Nanobody design against Drosophila acylphosphatase

Target, Drosophila acylphosphatase: MGIPDIRLLVTLDFEVYGHVQGLNLTKDTRDRCTKAGITGWVKNSKQGTIVGKMQGPKEEVDKMITWLSTEGSPGCQIDRCEVRNQGNLSRLDYKDFAIRF

Starting nanobody, numbered sequentially along the chain: QVQLQESGGGTVQPGGSLKLSCSAAPERSLSNMLVGWFRQAPGQEREFVAGILVSLGITYYADSVKGRFTISRDNAMNAVYLQMNSVKAEDTAVYYCAALDKVAVTTKPELYNYWGQGTQVTVSS

Computed backbone of the complex, before any changes:
Amino acid sequence: MGIPDIRLLVTLDFEVYGHVQGLNLTKDTRDRCTKAGITGWVKNSKQGTIVGKMQGPKEEVDKMITWLSTEGSPGCQIDRCEVRNQGNLSRLDYKDFAIRF
Amino acid sequence: QVQLQESGGGTVQPGGSLKLSCSAAPERSLSNMLVGWFRQAPGQEREFVAGILVSLGITYYADSVKGRFTISRDNAMNAVYLQMNSVKAEDTAVYYCAALDKVAVTTKPELYNYWGQGTQVTVSS
């Protein structure tokens, strides 16, 4: 019996706290996710945070969480990135990564 | 309440290696926490060294230690380790383990709720 050729896909919701709006973070997140093969969405929240959902290869999603937590776009002052509803997927729910309003 | 215990500190030569441990009692699992290492040299503020979001295995590092230090988890021992390789004189400090009972990533010491008492690392020839 051979090992199945299964790619590990993950899903999570994220929320980035700090001085994070008005600094191209949503655009940079979309661009980075698109290049990394991550699907989902990101938006500015009414609470002043950036929120979204990422689905894709675990290694790439982990890299995105690290970048959102420690760097972000130029000018961002990141306090923390909270992660919720993490899990494994057998299929992606989105075709691309989009900015929502 | 989480009580963190550091161990493994000591004296090491420049270029050498040392492994620090951070553990908690078995009834209080670190598996759902953010665990970080901070350090403080005399006359300086605590600075972030490395962290791990234990449930997801996400690790992150200060630029000054990338490529030299590795943080890891051991759920069976309810512990997090800091492997320090290629140590330098500037790594001399008291090293503190800290935890946040939240699935989140941060480098800001004021956001961590629980702290160990610290373990001294001294790099000298």

All structures and binding changes here were computed, not measured, and reflect how a prediction model judged each variant's interface.

Variant 1. The Gly57→Asp + Lys108→Tyr + Pro109→Glu variant looked like a much better predicted binder than the starting design. In CDR3, Lys108 had formed a salt bridge with the target's Asp79, whereas tyrosine only rested against it. Positions 57 (CDR2) and 109 (CDR3) had no lasting target contact before or after. The contacts did not explain the gain, but all three substitutions were carried forward as the running best.

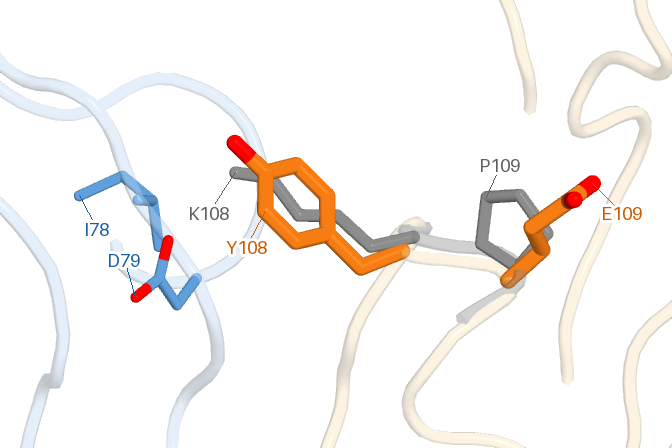
Lys108→Tyr + Pro109→Glu near target Ile78 and Asp79, with old side chains gray, new ones orange and target residues blue. Throughout, dashed lines are the polar contacts of just the one model drawn; the description keeps to bonds found in a majority of the models.

Variant 2. The predicted effect of Met33→Tyr + Leu56→Arg + Tyr108→Lys was much weaker binding. In CDR2, arginine kept Leu56's backbone hydrogen bond to target Lys58 and its contact with Gln86, adding a salt bridge to Asp62 and a hydrogen bond to Gln86. It also brought positive charge close to Lys58, which may have outweighed those additions. Position 33 in CDR1 stayed off the interface, and position 108 still touched target Asp79. Nothing was kept.

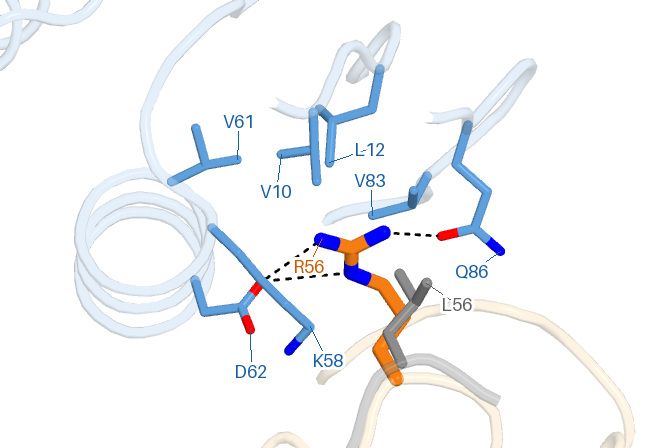
Leu56→Arg among target Lys58, Asp62 and Gln86.

Variant 3. The Arg28→Ile + Leu34→Asn + Tyr108→Lys change seemed to help predicted binding. Neither CDR1 position engaged the target, and the restored Lys108 lay against target Asp79 without its original salt bridge. The binder's Leu56 gained a contact with target Val83, so the benefit may have been indirect. This became the running best. Since Tyr108→Lys had now accompanied both a loss and a gain, the other substitutions probably made the difference.

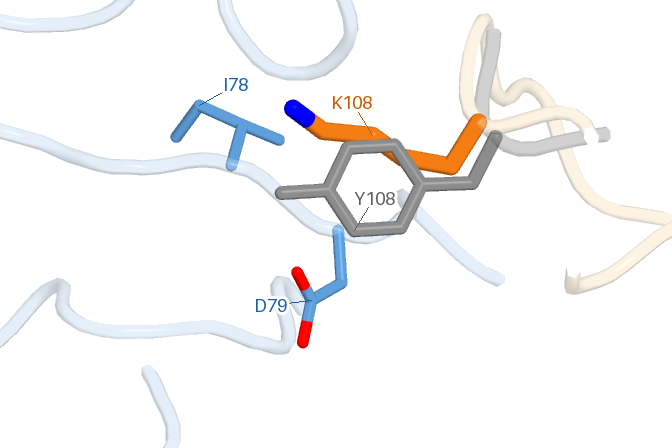
Tyr108→Lys beside target Ile78 and Asp79.

Variant 4. Introducing Thr106→Ile + Lys108→Arg gave a steep decline in predicted binding, and the model could not place the nanobody reliably. In CDR3, Thr106 had hydrogen-bonded to the backbone of target Asp79 and leaned on Arg80. Isoleucine has no hydroxyl to offer, a plausible cause, although the accompanying arginine could also have contributed. Both substitutions were dropped.

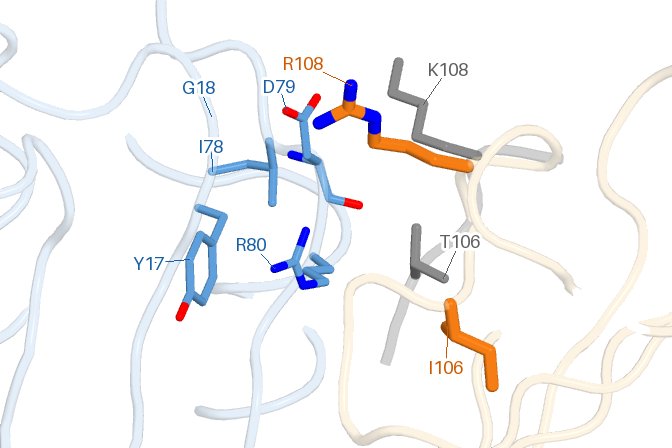
Thr106→Ile + Lys108→Arg, laid onto the earlier design's pose, near target Asp79 and Arg80.

Variant 5. Against the running best, the Val103→Asn + Leu111→Glu variant won on predicted affinity. Both positions lie in CDR3. Asparagine preserved the backbone pairing with target Val83 and traded valine's nonpolar contact for hydrogen bonds to the Val83 backbone and Gln86. Glu111 touched target Asp79 and Arg80, as leucine had, and added a salt bridge to Arg80 despite the nearby negative charge of Asp79. The binder's Lys102 shifted from target Glu82 toward Arg80, and its Val105 gained contact with target Ile65. The new polar bonds probably helped, though their shares could not be separated. This became the running best.

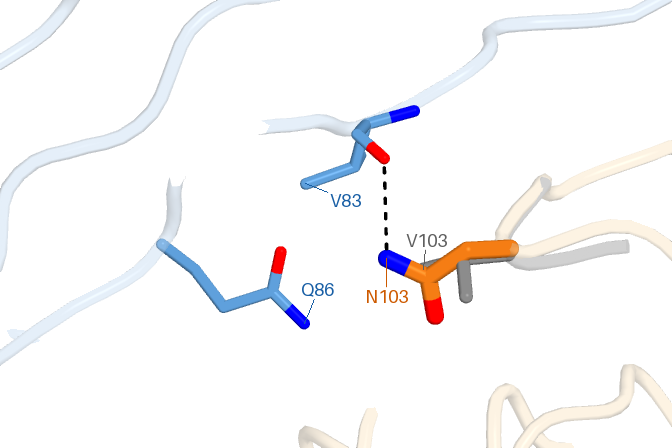
Val103→Asn next to target Val83 and Gln86.

Variant 6. The Leu56→Pro + Val105→Ile variant looked like a far worse binder in the model. Proline, which has no backbone NH, touched target Leu12 and Gln86 but lost the hydrogen bond to Lys58. In CDR3, Ile105 kept valine's backbone pairing with target Cys81 and contact with Ser69, but no longer met the helix residue Ile65. The bond from the binder's Asn103 to target Gln86 also disappeared, suggesting that both loops had been disturbed. The pair was discarded.

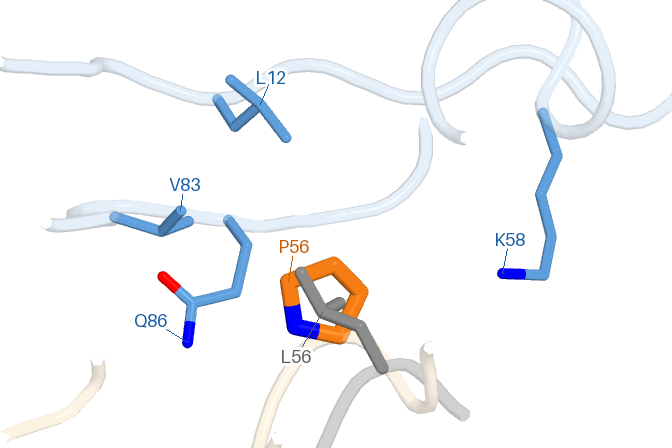
Leu56→Pro among target Leu12, Lys58, Val83 and Gln86.

Variant 7. The computed effect of Ile58→Asn + Asn103→Tyr + Val105→Tyr was much weaker binding, with no trustworthy arrangement of the complex. The binder's Ile58, in CDR2, had rested on Asp62 and Ile65 of the target helix. Asparagine offered less nonpolar surface there, while two bulky rings may have crowded CDR3 where it had paired with the target strand. The running best stood.

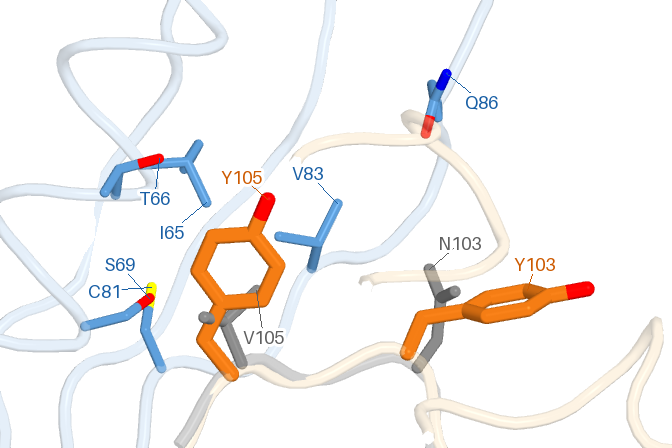
Val105→Tyr + Asn103→Tyr near target Ile65, Ser69, Cys81, Val83 and Gln86.

Variant 8. The Tyr60→Asn + Val105→Asp + Thr106→Arg change seemed to hurt predicted binding badly, and no convincing complex emerged. Tyr60 in CDR2 had only grazed target Thr66 and Thr70. More probably, the trouble came from putting a charge where Val105 had met target Ile65, or from losing the threonine that had bonded to the Asp79 backbone. None of the three was retained.

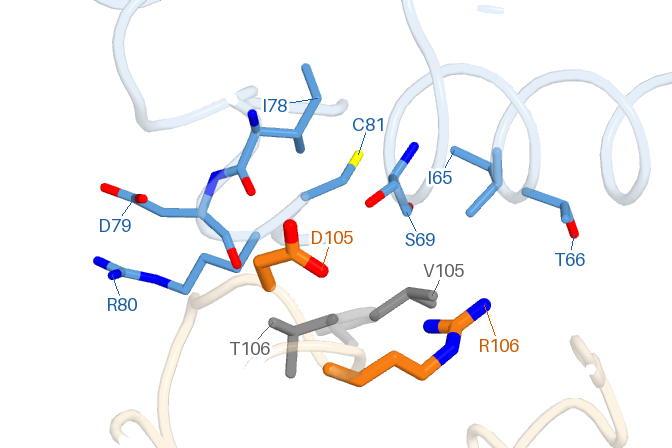
Val105→Asp + Thr106→Arg, laid onto the earlier design's pose, near target Ile65, Ser69, Asp79 and Arg80.

Variant 9. Introducing Leu56→Phe + Lys108→Tyr + Glu111→Arg produced a large drop in modelled binding. Phe56 kept leucine's contacts and also reached target Val83, while Tyr108 still touched Asp79. Arg111 reversed the charge pattern, forming a salt bridge with target Asp79 while sitting close to the like-charged Arg80. The binder's Val105 and Thr107 lost their contacts with target Ile65 and Thr70, so CDR3 may have eased away from the helix. The variant was set aside.

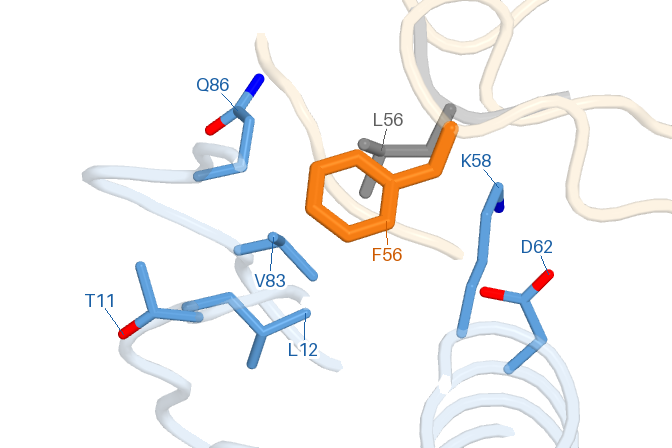
Leu56→Phe among target Lys58, Val83 and Gln86.

Variant 10. Against the running best, the Ser55→Ala + Lys102→Arg variant lost on predicted affinity. Alanine gave up a faint CDR2 contact with target Gln86. In CDR3, Arg102 stayed against target Arg80, as lysine had, and added a salt bridge to Glu82, but the binder's Glu111 stopped packing against Arg80. The extra salt bridge apparently did not cover the losses, and neither substitution was kept.

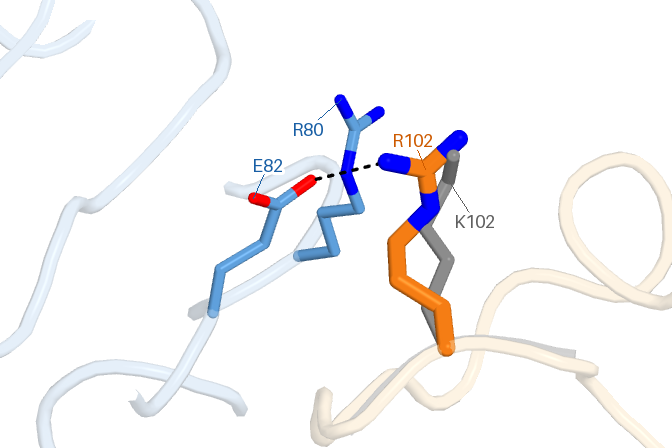
Lys102→Arg near target Arg80 and Glu82.

Variant 11. The Leu56→His + Ile58→Lys + Asn103→His variant looked like a much poorer predicted binder, and its position on the target was uncertain. Two nonpolar CDR2 side chains, which had lain against target Gln86 and the helix, became polar or charged. His103 may also have been unable to reproduce asparagine's hydrogen bonds to target Val83 and Gln86. The running best was unchanged.

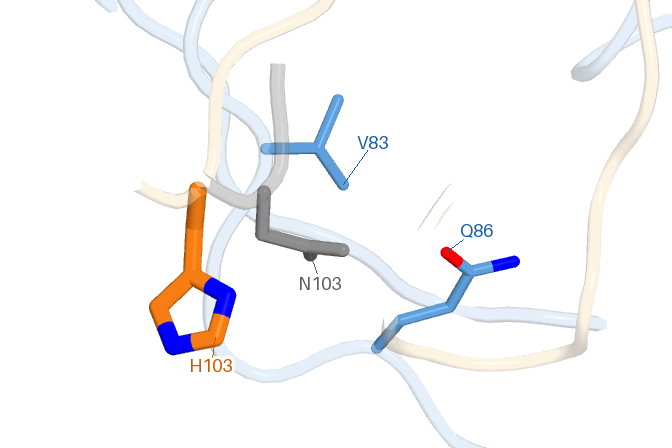
Asn103→His beside target Val83 and Gln86.

Variant 12. The expected effect of Lys102→Leu + Asn103→Arg was weaker binding. Leu102 touched target Glu82 instead of Arg80, removing a like-charge encounter, but the binder's Glu111 again lost its packing against Arg80. Arg103 kept the backbone pairing with target Val83 and lay against Val83 and Gln86 without asparagine's two additional hydrogen bonds. Those missing bonds may explain the decline. The pair was not adopted.

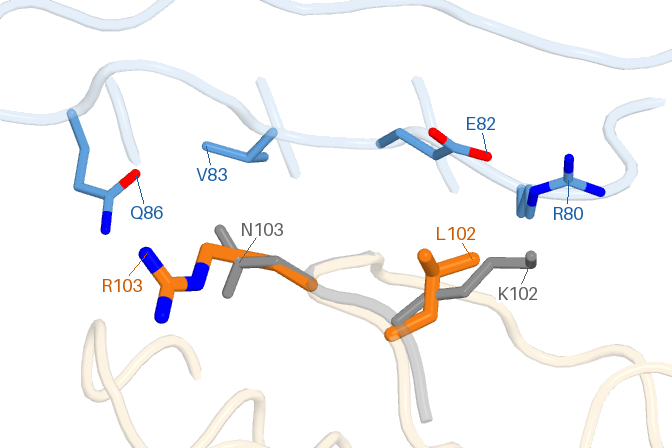
Asn103→Arg + Lys102→Leu along target Arg80, Glu82, Val83 and Gln86.

Variant 13. The Ala104→Gly + Val105→Ile + Glu111→Asn change seemed to do considerable harm to predicted binding. Ala104 in CDR3 had sat against target Glu82, whereas the more flexible glycine only brushed Cys81 and Glu82. Ile105 again missed target Ile65, and Asn111 exchanged the Arg80 salt bridge for hydrogen bonds to Asp79. Each loss could have loosened the loop, and all three substitutions were dropped.

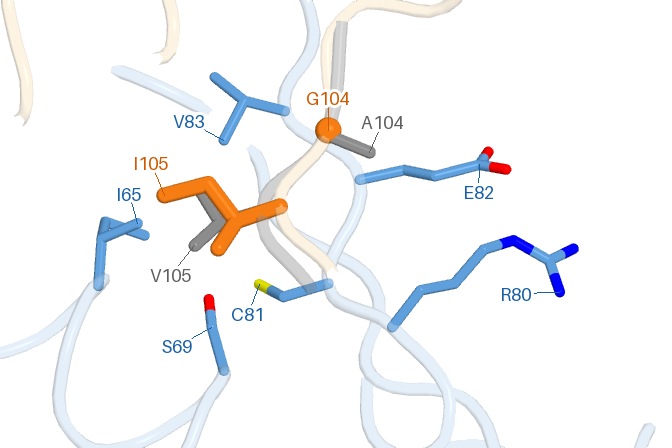
Val105→Ile + Ala104→Gly near target Ile65, Ser69, Cys81 and Glu82.

Variant 14. Introducing Leu53→Ile + Tyr60→Asp + Val105→Ile brought a sharp fall in predicted binding and left no dependable pose. In CDR2, Leu53 had just skimmed target Val83, and Tyr60 had skimmed Thr66 and Thr70, so their contacts explained little. Ile105 had now appeared in three heavy losses, which suggested a poor fit, although it was never tested alone. Nothing was carried forward.

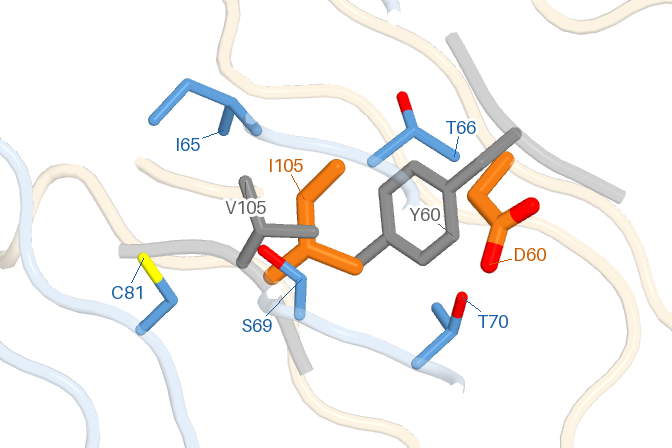
Val105→Ile + Tyr60→Asp near target Ile65, Thr66, Ser69 and Thr70.

Variant 15. Against the running best, the Ile58→Asn + Asn103→Lys + Ala104→Arg variant lost heavily on predicted affinity, and the model could not settle on a complex. Polar asparagine again replaced the isoleucine that had covered target Ile65. Two long, positive side chains also entered the CDR3 segment that had lain along target Glu82 and Val83, possibly disrupting the backbone pairing. The running best stood.

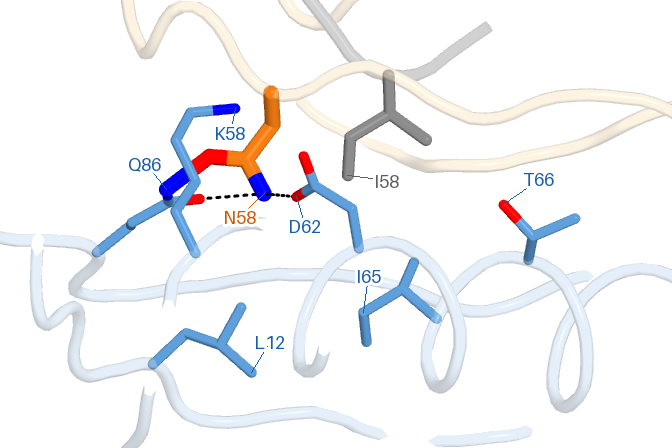
Binder Ile58→Asn near target Asp62, Ile65 and Thr66.

Variant 16. The Ser55→Arg + Leu56→Val + Asn103→Glu variant looked like a far weaker binder in the prediction. Arg55, like serine, hardly reached target Gln86, and Val56 retained leucine's contacts. Glu103 kept only the backbone pairing with target Val83, probably in part because a carboxylate cannot donate hydrogen bonds as an amide can. The binder's Lys102 formed a salt bridge with target Glu82, but both it and Glu111 lost their packing against Arg80. The variant was discarded.

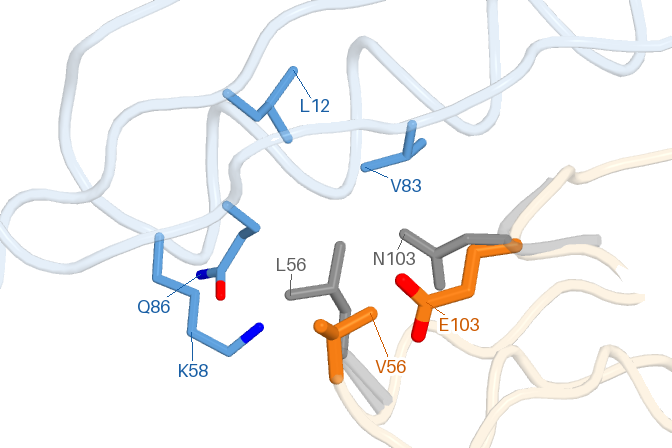
Asn103→Glu + Leu56→Val near target Lys58, Val83 and Gln86.

The overall best was variant 5, with a confidently modelled interface and much better predicted binding than the start. It carried Arg28→Ile + Leu34→Asn + Gly57→Asp + Val103→Asn + Pro109→Glu + Leu111→Glu.

Final sequence: QVQLQESGGGTVQPGGSLKLSCSAAPEISLSNMNVGWFRQAPGQEREFVAGILVSLDITYYADSVKGRFTISRDNAMNAVYLQMNSVKAEDTAVYYCAALDKNAVTTKEEEYNYWGQGTQVTVSS

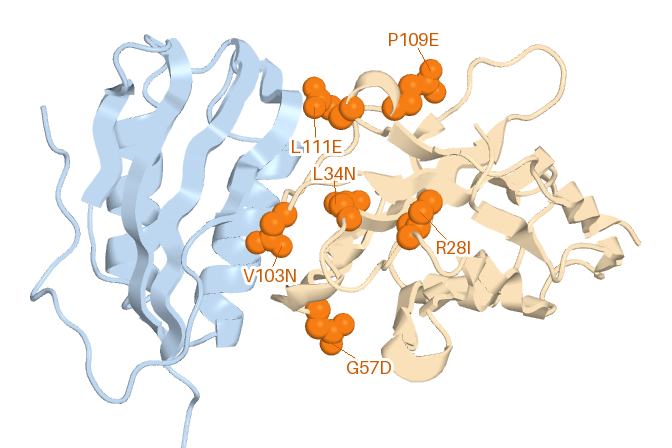
The whole final complex, with the target pale blue, the binder pale orange and side chains that differ from the start as orange spheres.

The predictions favored a CDR3 laid along the target strand from Asp79 to Val83, with binder positions 103 and 105 pairing backbone to backbone with Val83 and Cys81. The preferred side chains were an amide at 103 for target Val83 and Gln86, a small alanine at 104, a compact valine at 105 against Ile65 and Ser69, and threonine at 106 for the Asp79 backbone. Around these, the binder's Lys102 and Glu111 met target Arg80, Thr107 touched Thr70, and either lysine or tyrosine at 108 could rest on Asp79. In CDR2, the model favored nonpolar Leu56 beside target Gln86 and Ile58 on the helix.

Because substitutions always came in groups, these preferences remain inferences. The predictions argued against bulk or charge at binder positions 103 to 106, against replacing Leu56 or making position 58 polar, and against adding a salt bridge at the expense of existing contacts.